Designing a minibinder against a RelE/ParE family toxin

Our target is a bacterial toxin of the RelE/ParE family, part of a type II toxin-antitoxin system. The site we care about is a mostly helical surface, with a hydrophobic patch bordered by charged and polar side chains.

Here is the target sequence: MRGYGKGWRRSPKAKRYRLAKSSPPCEKRMAYEVRLAKRAIRDLSHIYETINAESSQAAALWFRGLEAAIFSLETHPERCAMTPERSNVRHLLYGNKPHIYRVLFTVDEERRVVSVAQIRHGARHPIHP

And here is the starting binder, 63 residues long: MNKFIKIMKAYFPGMPRSDLERLYELLESGKTKEFEEMARKKLSERSFRFFVDIMYDLFERSQ

In silico complex, binder last:
């Protein structure tokens, strides 16, 4: 049953009911839908297992911060630099040493979707040729 | 079960242990509809998506 599109979000026609309904934070159509690929979900699960084995409550809070950082890509995902090796892939760094992670994602401007492809241990920044 | 409860505590900090254990029992027994309904009551849609995806992945790998 999951995976049904929310048809309610796609009004067939632009109907101008009320002006004050729109939220100011979305005035530039900056809200992208952030989606996680299966690989990224598995990466998150693995990160949680690794961090949780070392620390309990602090690790959980750190992980929730990672979630928040990922969802910040709903706005201005272009603020994140493209990787040196692939011009269509951007990355967001999260964490602090020794637990720095790179969130690798792409942006589909037409559909306004941010697709998170992987989350890698980020001490290894992309290496340019 | 311990790693599931720890994750659940991060997502449901005020939930009693018995409720966390009930939530895990729903997942373990394959009652995914009830599991998601219970989780959704307390989480934003974004946190819900993360929680469910992580719990399903972790549970499948622990089989």
């Amino acid at each position: 049953m999951r995976g049904y599109g929310k048809g309610w979000r796609r009004s067939p026609k632009a109907k101008r009911y009320r002006l004050a309904k729109s939220s100011p934070p979305c005035e530039k159509r900056m809200a992208y839908e952030v989606r996680l690929a299966k690989r990224a979900i598995r990466d998150l699960s693995h990160i949680y297992e690794t961090i949780n084995a070392e620390s309990s409550q602090a690790a959980a809070l750190w992980f929730r911060g990672l979630e928040a950082a990922i969802f910040s890509l709903e706005t201005h995902p272009e603020r994140c630099a493209m990787t040196p090796e692939r011009s269509n892939v951007r990355h967001l760094l999260y964490g602090n040493k020794p637990h720095i992670y790179r969130v690798l994602f792409t942006v589909d401007e037409e559909r306004r979707v941010v697709s998170v492809a992987q989350i890698r241990h980020g001490a290894r920044h992309p290496i340019h040729p | 079960m311990n790693k599931f409860i720890k994750i659940m505590k991060a997502y449901f900090p005020g939930m009693p242990r018995s409720d966390l254990e009930r939530l895990y029992e729903l997942l373990e027994s394959g009652k995914t509809k009830e599991f998601e309904e219970m989780a959704r009551k307390k989480l934003s849609e974004r946190s819900f998506r993360f929680f469910v995806d992580i719990m399903y992945d972790l549970f499948e790998r622990s089989q």

All the structures are computed rather than measured, as is every verdict on whether binding rises, falls or stays put.

The binder meets the target with two helices. On helix 1, I7 rests against target Y48, and Y11 against target E67. On helix 4, F50 and I54 cover the hydrophobic patch around target L44, while R46 and D57 form salt bridges with target E74 and R42, respectively. Each variant makes one substitution in the running best, which at first is this starting binder.

We begin with R46K, on helix 4, where the arginine lies against target F71 and pairs with target E74. When we assess it, the variant is predicted to perform like the running best. Lysine keeps both contacts, and elsewhere binder Y11 and I54 pick up target Y48. One long, positive side chain apparently stands in for the other. The arginine stays for now.

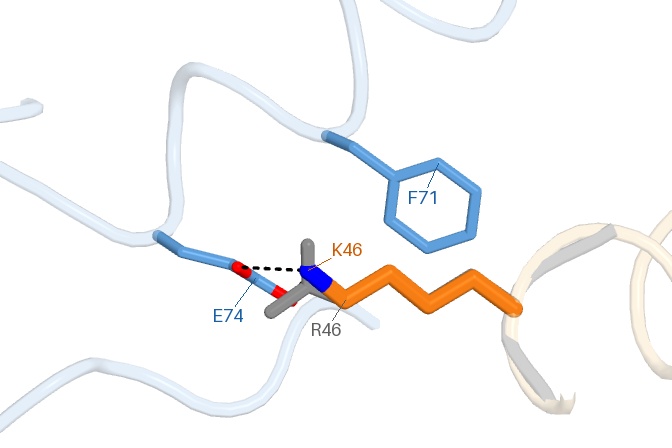
R46K beside target F71 and E74, with the old side chain in gray, the new one in orange and target residues in blue. These views use one predicted model apiece and draw its polar contacts as dashes; the discussion ignores those that don't recur across predictions.

Next is I5E, on helix 1, at an isoleucine with no lasting contact to the target. Here's the takeaway: predicted binding improves. The glutamate doesn't settle against the target either, although binder R61 gains a hydrogen bond to target S45 and no longer sits close to the like-charged target R42. Direct contacts at position 5 don't explain the gain, so the effect may be indirect. I5E is carried forward.

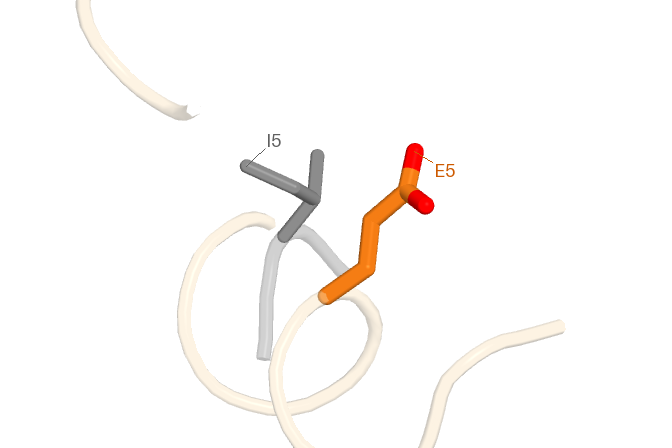
I5E, with no target residue near enough to be drawn.

Now take S47D, on helix 4, where the serine hydrogen-bonds to target E67. Modelled binding with this substitution worsens. The pose shifts, and the aspartate forms a salt bridge with target R64 but also lies close to the negative E67. Trading a hydrogen bond for that repulsion probably offsets what the new bridge offers. We keep the serine.

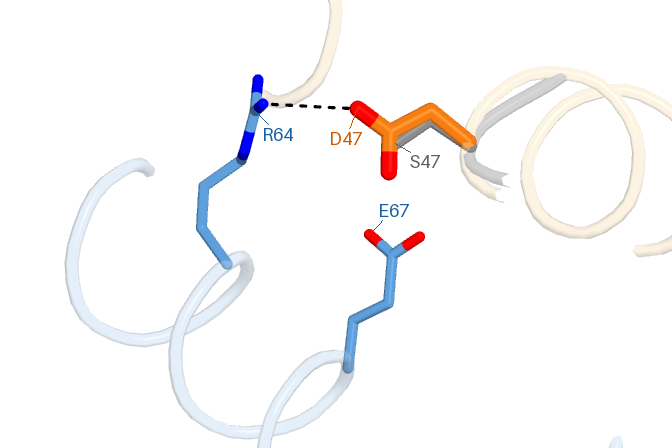
S47D with target R64 and E67, the old binder overlaid on the new pose.

Further along helix 4 comes D57N. In the running best, this aspartate leans on target I41 and R42. The computed binding call is a loss. Asparagine instead touches and hydrogen-bonds to target S45, while binder R61 loses its own bond to that serine. The two side chains are similar in size, so the negative charge near target R42 may be what is missed. The aspartate stays.

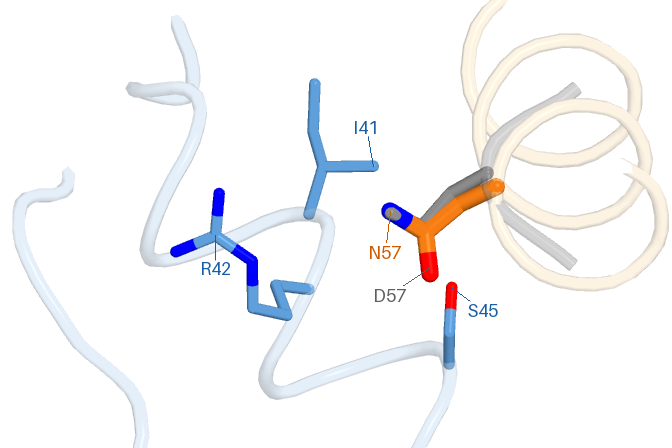
D57N with target I41, R42 and S45.

The next change is D57P, at that same aspartate beside target I41 and R42. The predicted hold on the target is far looser. No reliable bound arrangement emerges, so we have no new contacts to read. Proline removes the charge and lacks the backbone hydrogen that a helix needs, so it plausibly distorts helix 4. We set it aside.

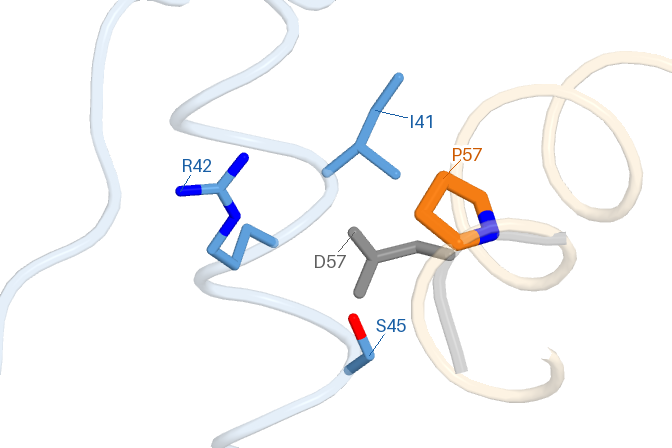
D57P overlaid on the earlier design's pose, with target I41, R42 and S45.

Consider I54L, also on helix 4, where the isoleucine sits against target L44 and S45. Basically, this pushes predicted binding downward. Leucine keeps both neighbors and adds target F63, but the pose shifts, binder K3 loses its packing against target E49, and binder R61 again approaches target R42. Leucine's different branching may seat the helix less comfortably, despite the added contact. Isoleucine is retained.

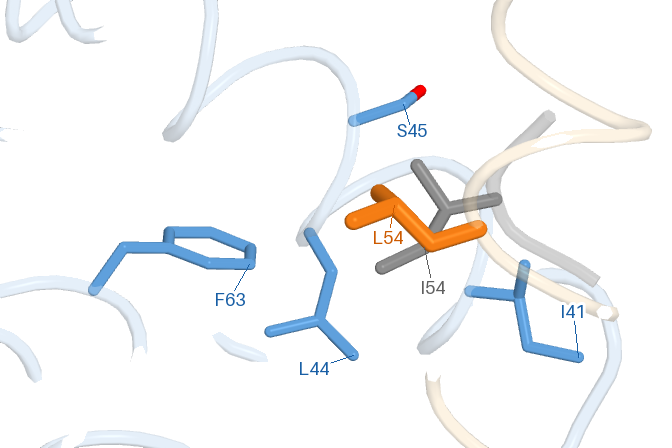
I54L among target I41, L44, S45 and F63.

With F50N we replace a helix 4 phenylalanine that nestles among target L36, L44, E67, I70 and F71. On assessment, the variant is predicted to underperform the running best by a wide margin, and it cannot be placed on the target with confidence. A small, polar amide presumably cannot cover this largely hydrophobic patch as the ring does. The phenylalanine stays.

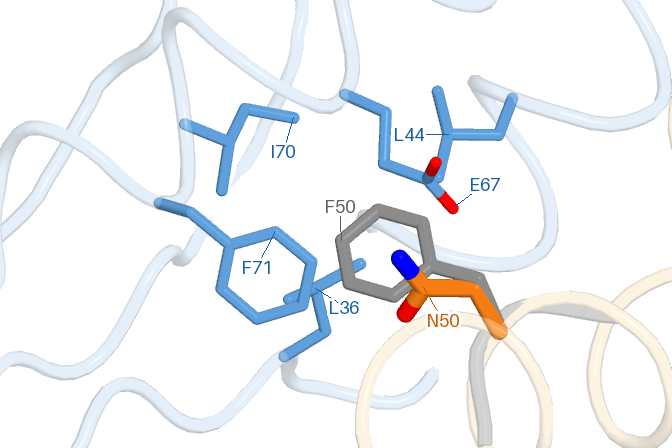
F50N overlaid on the earlier design's pose, with target L36, L44, E67, I70 and F71.

Over on helix 1 we have Y11V. The tyrosine touches target F63 and hydrogen-bonds to target E67. The takeaway here is that modelled binding deteriorates. Valine only grazes target Y48 and R64, while binder F51 comes into contact with target F63 and R64. Valine seems too short to replace the ring, and it has no hydroxyl to offer E67. The running best is unchanged.

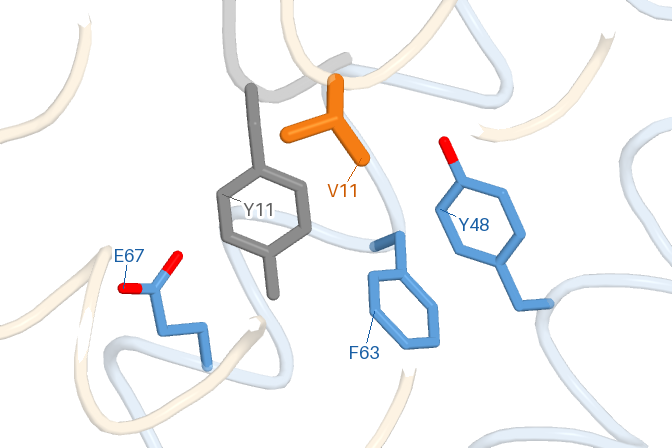
Y11V with target Y48, F63 and E67.

Y11H replaces the same tyrosine, the partner of target F63 and E67, with a different ring. Predicted binding with histidine worsens. The pose shifts, and the new ring lies against target Y48 and hydrogen-bonds to it. Neither valine nor histidine preserves the contacts with F63 and E67, which suggests that tyrosine's reach matters. We keep it.

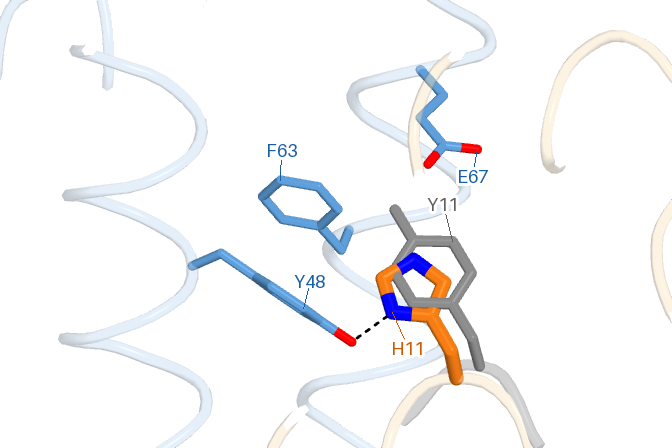
Y11H with target Y48, F63 and E67, the old binder overlaid on the new pose.

D57F returns us to the helix 4 aspartate next to target I41 and R42. The computed call is a large loss of binding. Phenylalanine touches the same two residues, but binder R61 loses its hydrogen bond to target S45. Asparagine, proline and phenylalanine all remove the negative charge, so a small acidic side chain appears to suit this polar edge of the site. The aspartate remains.

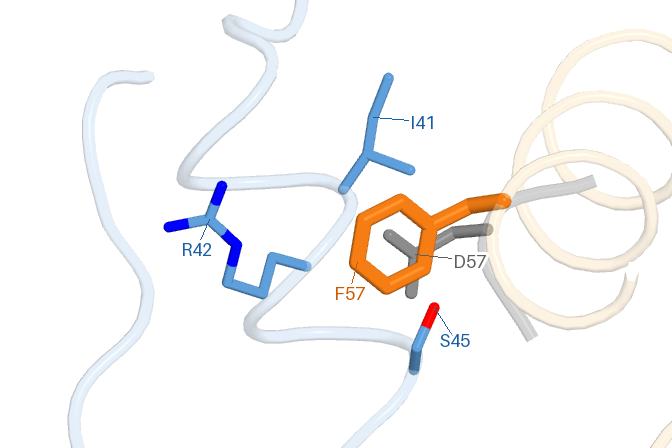
D57F with target I41, R42 and S45.

Our next change is I7E, on helix 1, where the isoleucine rests on the ring of target Y48. The effect on the binder's modelled hold: far looser. The variant finds no dependable position on the target. A likely reason is that a charged carboxylate is costly to bury where a hydrophobic side chain met an aromatic ring. It is not carried forward.

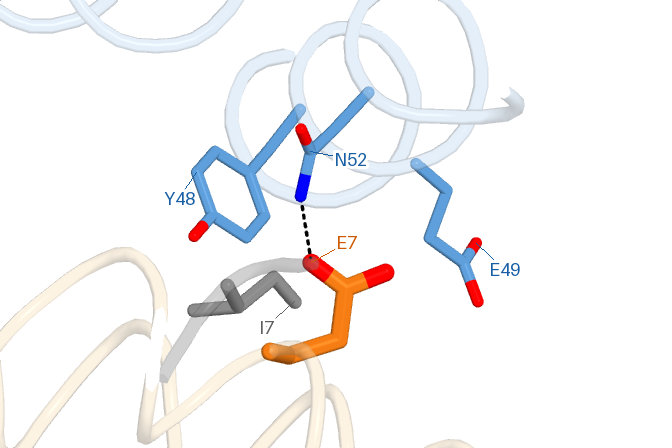
I7E with target Y48, E49 and N52.

R46H revisits the helix 4 arginine that touches target F71 and forms a salt bridge with target E74. Basically, it moves predicted binding upward. Histidine still lies against F71 and now meets E74 through a hydrogen bond. Since lysine made no real difference, a compact ring beside the phenylalanine may count for more than a full positive charge. R46H joins I5E in the running best.

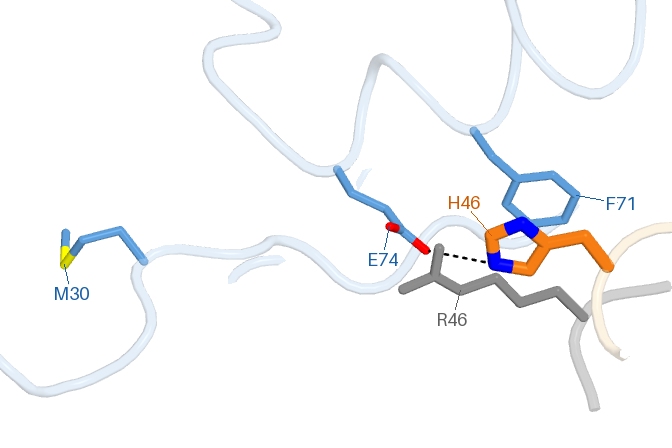
R46H with target M30, F71 and E74.

Now for I7L, again at the helix 1 isoleucine that contacts target Y48. Assessed against the running best, this variant is predicted to outperform it by a wide margin. Leucine keeps Y48 and also reaches target A60 and F63. Nearby, binder K3 gains packing and a backbone hydrogen bond with target Y48, plus a salt bridge with target E49, although binder K6 and Y11 lose hydrogen bonds to target I51 and Y48. Together with the glutamate result, this suggests a hydrophobic pocket that leucine's shape fills better. Notice that the same swap lowered predicted binding at binder position 54. I7L is carried forward.

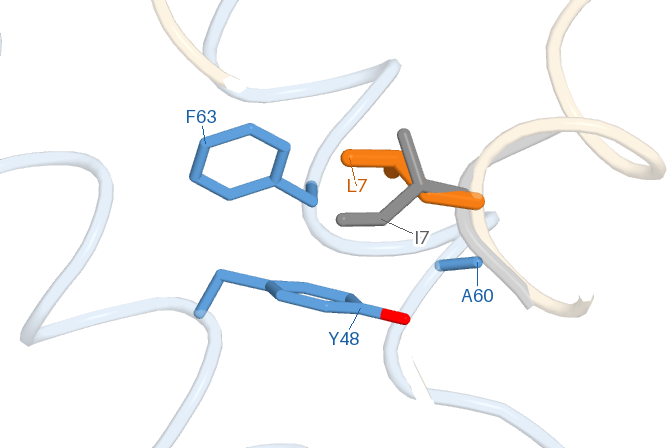
I7L with target Y48, A60 and F63, the old binder overlaid on the new pose.

D53A shortens a helix 4 aspartate that sits against target I41. Here's the takeaway: computed binding deteriorates. Alanine still touches I41, and small rearrangements elsewhere include binder K3 losing its packing against target Y48. The contacts offer no clear explanation. We keep the aspartate.

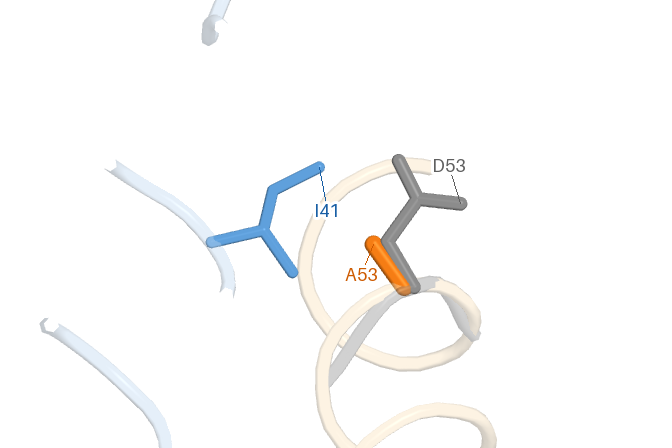
D53A beside target I41.

G14N falls in a binder loop, where the glycine makes no consistent contact with the target. Predicted binding with asparagine holds. The new side chain finds no regular partner either, which probably explains the indifference. The glycine stays.

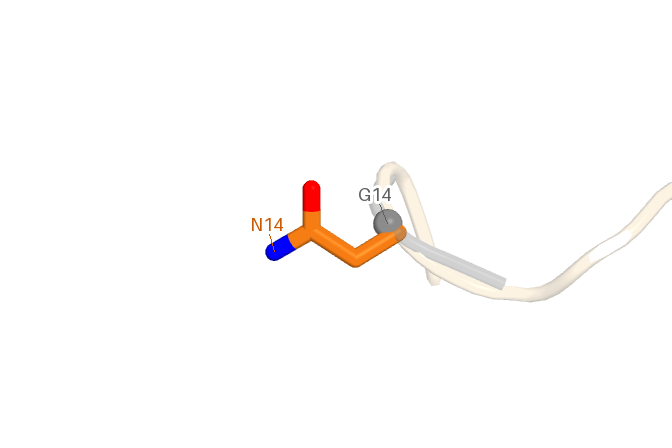
G14N, with no target residue near enough to be drawn.

Then S47D comes up again, now in a binder that also carries R46H and I7L. The serine still hydrogen-bonds to target E67. The predicted binding call is no change. As before, aspartate pairs with target R64 while sitting near the like-charged E67. Here those effects seem roughly to cancel, whereas the earlier variant lost ground, so the cost of a substitution can depend on the rest of the binder. The serine is kept.

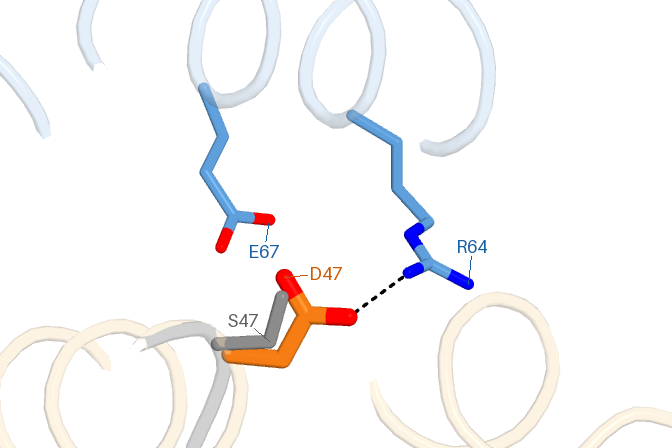
S47D with target R64 and E67.

The best design overall therefore carries I5E, I7L and R46H. It is predicted to bind far better than the starting binder, and its interface is modelled with confidence.

Here is its sequence: MNKFEKLMKAYFPGMPRSDLERLYELLESGKTKEFEEMARKKLSEHSFRFFVDIMYDLFERSQ

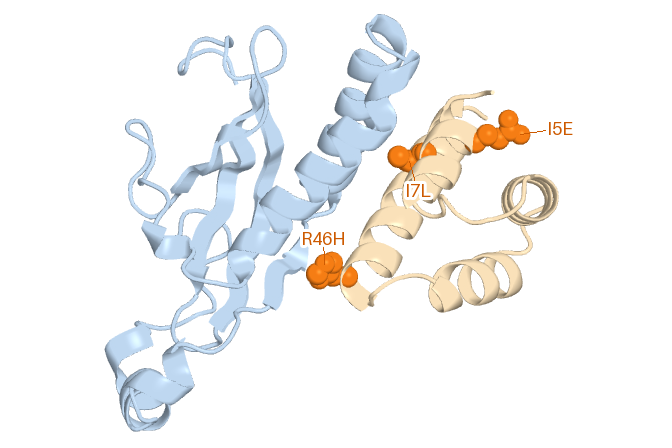
The whole final complex, with the target in pale blue, the binder in pale orange and the side chains changed by I5E, I7L and R46H as orange spheres.

So what does this target want from a binder? The predictions favor a hydrophobic center with carefully matched shapes. On helix 1, that means leucine at position 7 against target Y48, A60 and F63, and tyrosine at 11 reaching target E67. On helix 4, it means phenylalanine at 50 among target L36, L44, F63 and F71, and isoleucine at 54 against target L44 and F63.

Around that center, they favor polar side chains on the binder: histidine at 46 for target F71 and E74, serine at 47 for target E67, and aspartates at 53 and 57, beside target I41 and S45. Binder K3 and R61 both pair with target E49 in the final model, though neither was varied. Glutamate is favored at binder position 5, for reasons the contacts leave open.

The predictions argue most strongly against a negative charge at binder position 7, a small polar residue at 50, and proline or a bulky ring at 57. They also discourage shortening binder Y11 or removing either aspartate, and they show no benefit from placing an acid at binder position 47, next to target E67.